A binder for this phage protein from Hyphomicrobiales has to cover a largely helical surface on which very different side chains lie close together. Small alanines alternate with branched hydrocarbon groups and a tyrosine, while arginines and a histidine add charge and polarity. The chemical problem is to bury the nonpolar parts snugly without depriving the polar groups of water or a partner. All structures and outcomes described here are computed, and none has been tested by experiment.

The target sequence is: MTPLTSLGARAALDAAWNEVRSTVPHGYEEREHIRLAYIVAALVHVAEDEDDLAWRAKERFRQTTNV

The starting binder is: SPPLSDLSPEELKKLVNELSKYLPPENRELFIELHMLVQKLSKEGKSPEEIKKELKKVIEKYDPDPDMKEIFLEVVDIMVDN

This is the structural model for those sequences.
Amino acid sequence: MTPLTSLGARAALDAAWNEVRSTVPHGYEEREHIRLAYIVAALVHVAEDEDDLAWRAKERFRQTTNV
Amino acid sequence: SPPLSDLSPEELKKLVNELSKYLPPENRELFIELHMLVQKLSKEGKSPEEIKKELKKVIEKYDPDPDMKEIFLEVVDIMVDN
């Protein structure tokens, strides 16, 4: 089983962001996009594939949103 | 986390660099250092609590802006909990 590539991780970030960005307060998009990027990076090595990474990142993003 | 232990330090740094392009440049080194330290301490068999403690020391050393510090503390929890 080949680990996720950096291209796959970026695709997961883009997919996750497209799904969650509507929940982000106006004026916070850049900071929350950065936060999601950090979450994706933290999960890269436990995810099975691109879809799993996006799902894990979205779940953690929503779970830890404190704003 | 087993997947992180499968990459060489150089391979991990390259992957993290690609993902760090969404980060302000001043925080890129901190981001890379956290990932490298998690890999090192995990390979040494350190407990989650020990790993979190060391990661927080690195965050305090860099003293990032308060908003970024909150993000890095969240990242520490994610990296260690997996």

In the starting model, binder helix 4 lies along the target stretch from R31 to L43. Binder M68, I71, F72 and V75 gather around target Y38, I78 and M79 meet target A42, and D67 and E74 form salt bridges with target R31 and R35, respectively. Helices 1 and 2 of the binder reach target A41, and its N-terminal loop rests on target H45. Each round makes one or more replacements in the best design so far, called the reference, and is judged against it.

The first round combines H35M and I71P, and the variant is predicted to bind worse. In binder helix 2, H35 packs against target A41, whereas methionine only grazes A41 and H45. In helix 4, proline keeps the contact of I71 with target Y38 but gives up R35, and the salt bridge from binder D67 to target R31 disappears. Proline lacks a backbone amide hydrogen and may disturb the helix, although the two replacements cannot be judged separately.

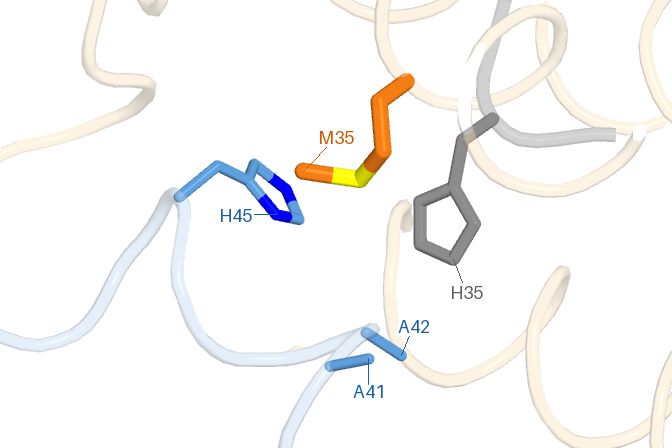
Binder replacement H35M near target A41, A42 and H45, with the old side chain in gray, the new one in orange and target residues in blue. The close-ups each come from a single predicted structure, whose polar contacts are dashed; the text counts only contacts that most of the models share.

With P3S and V75S in round 2, predicted binding is weaker. Binder P3 lies against target H45 and V46, and V75 against Y38. The serines make only glancing contact, with H45 from position 3 and with Y38 and A42 from position 75, and the D67 salt bridge is again lost. Both replacements trade hydrocarbon surface for a small polar group, so either could be responsible.

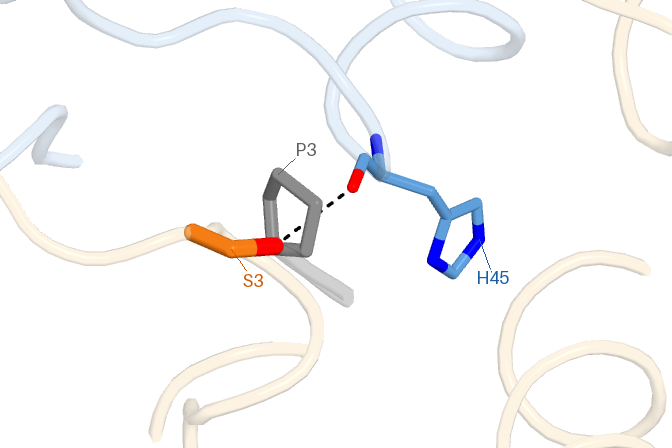
P3S beside target H45, with the old binder laid onto the new pose.

Round 3 introduces N82F, which is computed to be strongly unfavorable. The binder's C-terminal asparagine packs against target V46, but with phenylalanine there the model finds no reliable arrangement of the complex. A large ring might seem a natural partner for valine; this one may simply not fit, though there are no dependable contacts to confirm it.

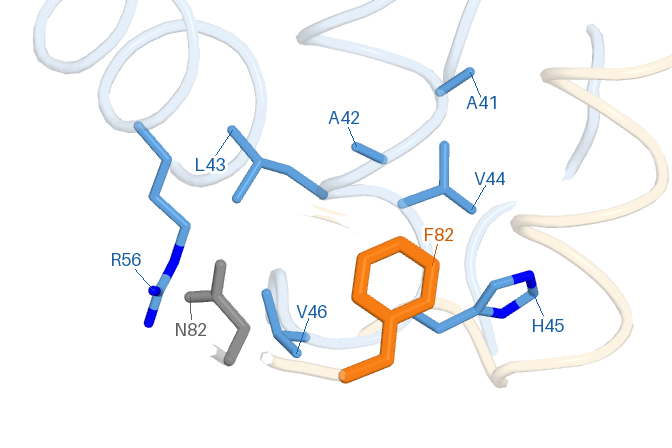
N82F among target A41 to V46 and R56, with the variant laid onto the earlier design's pose.

In round 4, M79L has a positive predicted effect and is carried into the reference. Both side chains pack from binder helix 4 onto target A42. Elsewhere, binder E74 gains contact with target I39, while H35 loosens its hold on A41. Leucine is similar to methionine in volume but less flexible, so it may cover the small alanine at a lower cost in conformational freedom.

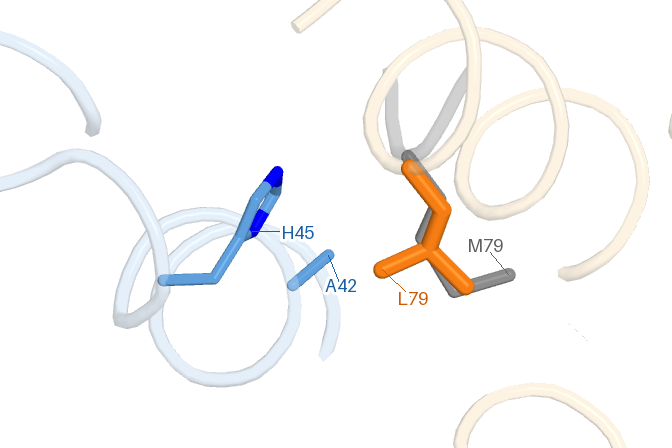
M79L with target A42 and H45.

The I71L variant of round 5 is expected to be a weaker binder. Leucine meets the same target residues as isoleucine, R35 and Y38, yet the salt bridge between binder D67 and target R31 is lost, and new contacts from binder L19 and P24 do not compensate. Since the two side chains are isomers, the difference plausibly lies in shape, with a branch close to the backbone fitting this spot better.

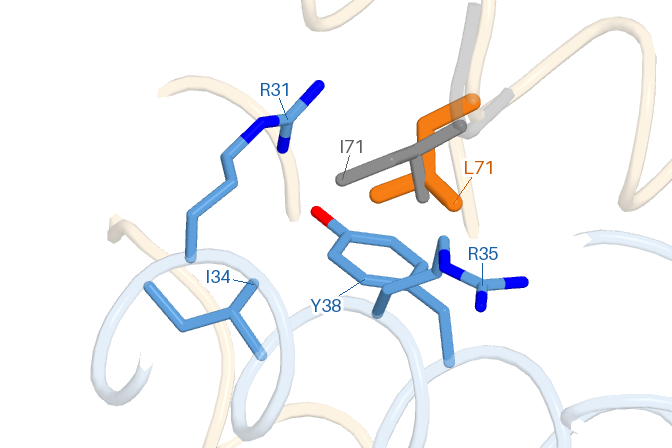
I71L with target R31, I34, R35 and Y38.

Round 6 places I71F at the same position, and predicted binding is much weaker. Where isoleucine sits against target R35 and Y38, phenylalanine leaves the complex without a trustworthy pose. A rigid ring is probably hard to accommodate between these large target side chains.

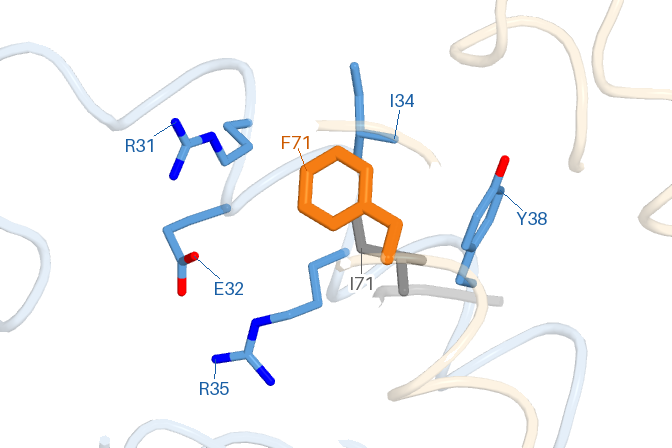
I71F with target R31, E32, I34, R35 and Y38.

Y22Q, in round 7, is predicted to bind far worse. In the current reference, Y22 of binder helix 1 both packs against target R10 and forms a hydrogen bond with it. The glutamine variant cannot be placed on the target with confidence. Glutamine can also form hydrogen bonds, which suggests that the broad aromatic face of tyrosine is an important part of its contribution.

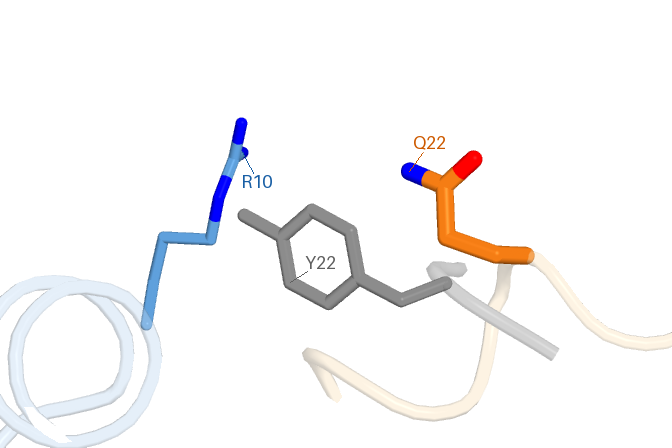
Y22Q beside target R10, with the variant laid onto the earlier design's pose.

Round 8 pairs H35I with I78G, and the predicted effect is strongly negative. Binder H35 by now only brushes target A41 and A42, and isoleucine there makes no lasting contact. Binder I78, in contrast, is packed among target I39, A42, L43 and R60, whereas glycine scarcely reaches A42, H45 and R60. Removing that side chain, and putting a poor helix former into helix 4, is the likelier cause, though the pairing leaves this unproven.

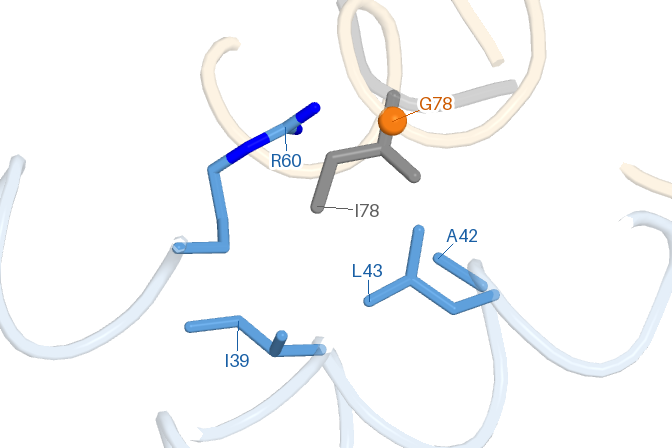
I78G with target I39, A42, L43 and R60.

Together, M68W and L79H in round 9 are computed to be highly unfavorable. Tryptophan at binder position 68 packs on target I34 in place of Y38. Histidine at 79 still touches target A42, adds contact with H45, and forms hydrogen bonds to the A42 backbone and, through its own backbone, to H45. Meanwhile helix 4 loses the D67 salt bridge and the packing of I71 on target R35 and of E74 on I39. The new hydrogen bonds apparently do not repay a poorer seating of the helix.

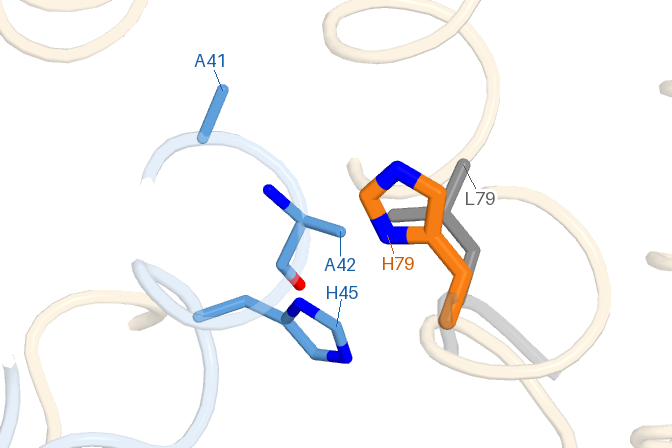
L79H with target A41, A42 and H45.

Round 10 tests I71Y, and this variant is expected to be a much weaker binder. Tyrosine retains the packing on target R35 and Y38, extends to I34 and donates a hydrogen bond to the backbone of R31, while binder E18 loses target S6. These contacts do not explain so large a decline. Taken with the other variants at position 71, the result suggests a preference for the compact shape of isoleucine that extra contacts cannot offset.

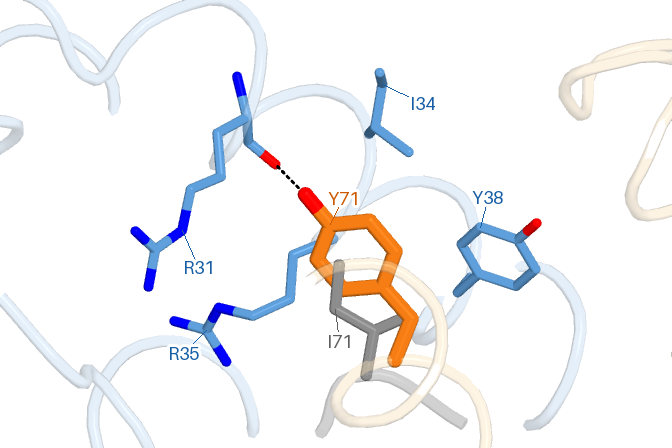
I71Y with target R31, I34, R35 and Y38.

For V75A in round 11, predicted binding is far weaker. Binder V75 packs against target Y38, whereas alanine no longer reaches the ring and makes only a faint contact with A42. The salt bridge to target R31 passes from binder D67 to E70. Alanine suits a helix well, so the loss probably reflects the missing methyl groups beside Y38, consistent with the serine variant of round 2.

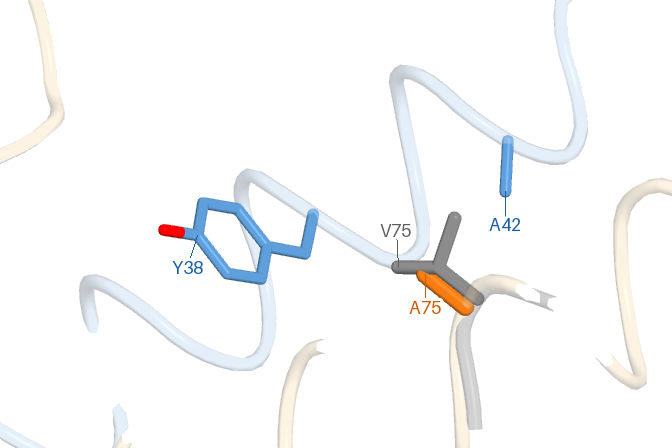
V75A with target Y38 and A42.

Round 12 brings binder L4Q and F72E, with a negative predicted effect. Position 4, in the N-terminal loop, leaves target H45 to pack on the target's own L4 and form a hydrogen bond between its backbone and that of target A47. Glutamate at 72 still packs on target Y38 and adds a hydrogen bond to it. Placing a carboxylate in these nonpolar surroundings may cost more in lost hydration than the bond returns, but the loop change could contribute too.

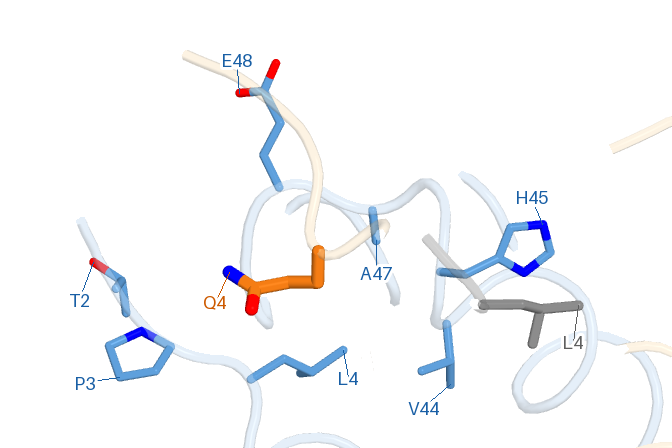
Binder L4Q with target T2, P3, L4, V44, H45, A47 and E48, the old binder laid onto the new pose.

In round 13, binder L4F is predicted to bind better and becomes the reference. Phenylalanine packs against target H45, as leucine does, and its flat ring may be a better match for the imidazole. Other contacts adjust as well, with binder L19 exchanging target A41 for V44 and binder L23 gaining A37, so the benefit need not be purely local.

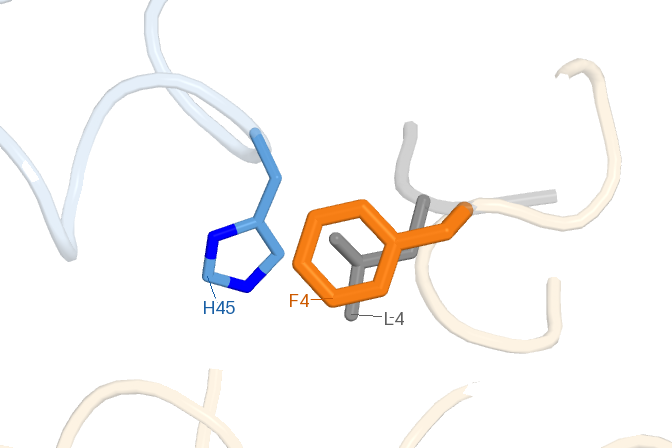
Binder L4F beside target H45.

L15V, in round 14, leaves predicted binding essentially unchanged, and the reference stands. Leucine at this position of binder helix 1 only skims target L4, and the shorter valine has no persistent contact. In this pose there seems to be little to lose.

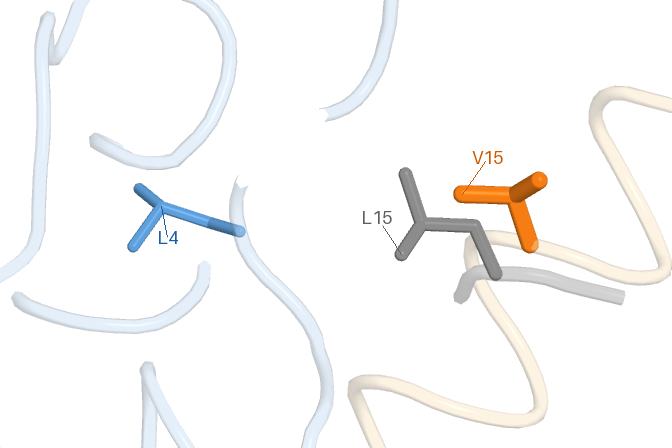
Binder L15V near target L4.

Round 15 reverses a charge with K14E, which is computed to be unfavorable. Binder K14, in helix 1, has no regular partner on the target, while glutamate packs on S6 and the pose shifts. Binder L15 and E18 gain contacts, but L19 loses target V44, Y22 its packing on R10, and P24 its contact with I34. The rearrangement may cost more than it gains, even though the original residue lies outside the interface.

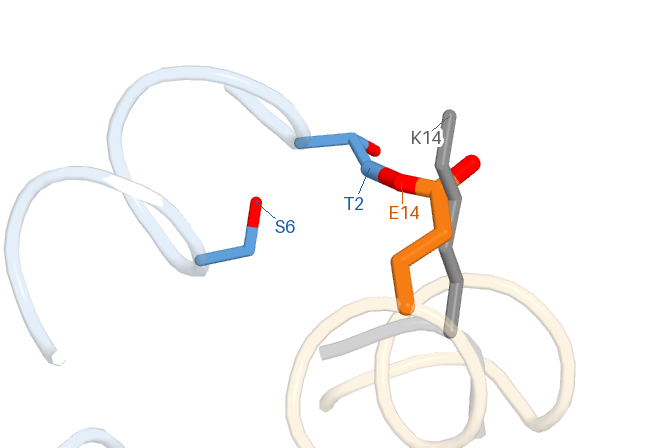
K14E with target T2 and S6, the old binder laid onto the new pose.

With L23V and F31L in round 16, predicted binding is stronger, and both replacements are kept. Binder L23, in the loop after helix 1, touches target A37, Y38 and A41, whereas valine touches only Y38. Leucine at 31, in helix 2, preserves the packing of phenylalanine on Y38 and A41. The pose shifts: binder F4 leaves target H45, but L7 now packs on V44 and H45, and the S5 backbone forms a hydrogen bond with that of H45. The smaller side chains may let the binder settle differently, though neither can be credited alone.

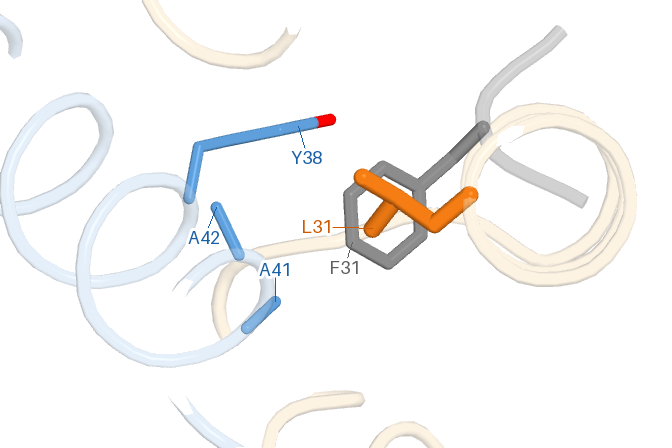
F31L with target Y38, A41 and A42.

The best design overall thus carries L4F, L23V, F31L and M79L. It is predicted to bind far better than the starting design, and its interface is modelled with confidence.

Its sequence is: SPPFSDLSPEELKKLVNELSKYVPPENRELLIELHMLVQKLSKEGKSPEEIKKELKKVIEKYDPDPDMKEIFLEVVDILVDN

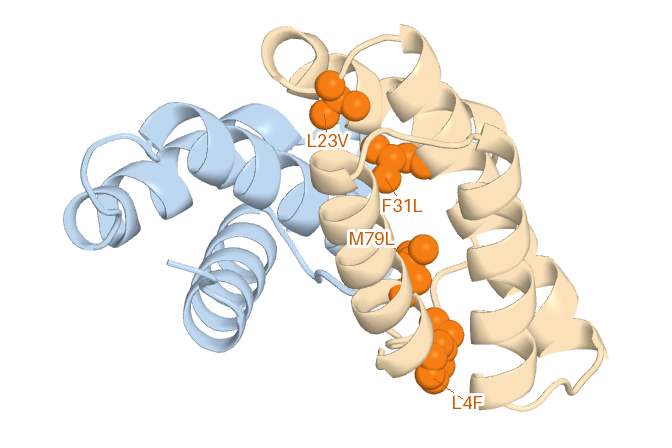
The whole final complex, with the target in pale blue, the binder in pale orange and the side chains that differ from the start as orange spheres.

The predictions favor a binder that encloses target Y38 and covers A41 and A42 with closely fitted nonpolar side chains. On helix 4 this means isoleucine at 71, valine at 75 and leucine at 79, and probably M68, F72 and I78, which were changed only in pairs. Valine at 23 and leucine at 31, taken together, complete the packing around Y38. On helix 1, tyrosine is favored at 22, where in the final model it lies against target R10, L13, H33, I34 and A37. The N-terminal loop covers target V44 and H45, with phenylalanine favored over leucine at position 4 in the earlier pose. Salt bridges from binder E74 to target R35 and from D81 to R60 border the nonpolar core, although neither binder position was varied.

The predictions argue against aromatic rings at binder positions 71 and 82, against shrinking V75 or replacing Y22 with glutamine, and against glutamate at 14. They also caution, less directly, against proline or glycine in helix 4 and against trading nonpolar packing for hydrogen bonds. Throughout, the favored replacements are nonpolar exchanges that appear to refine the fit.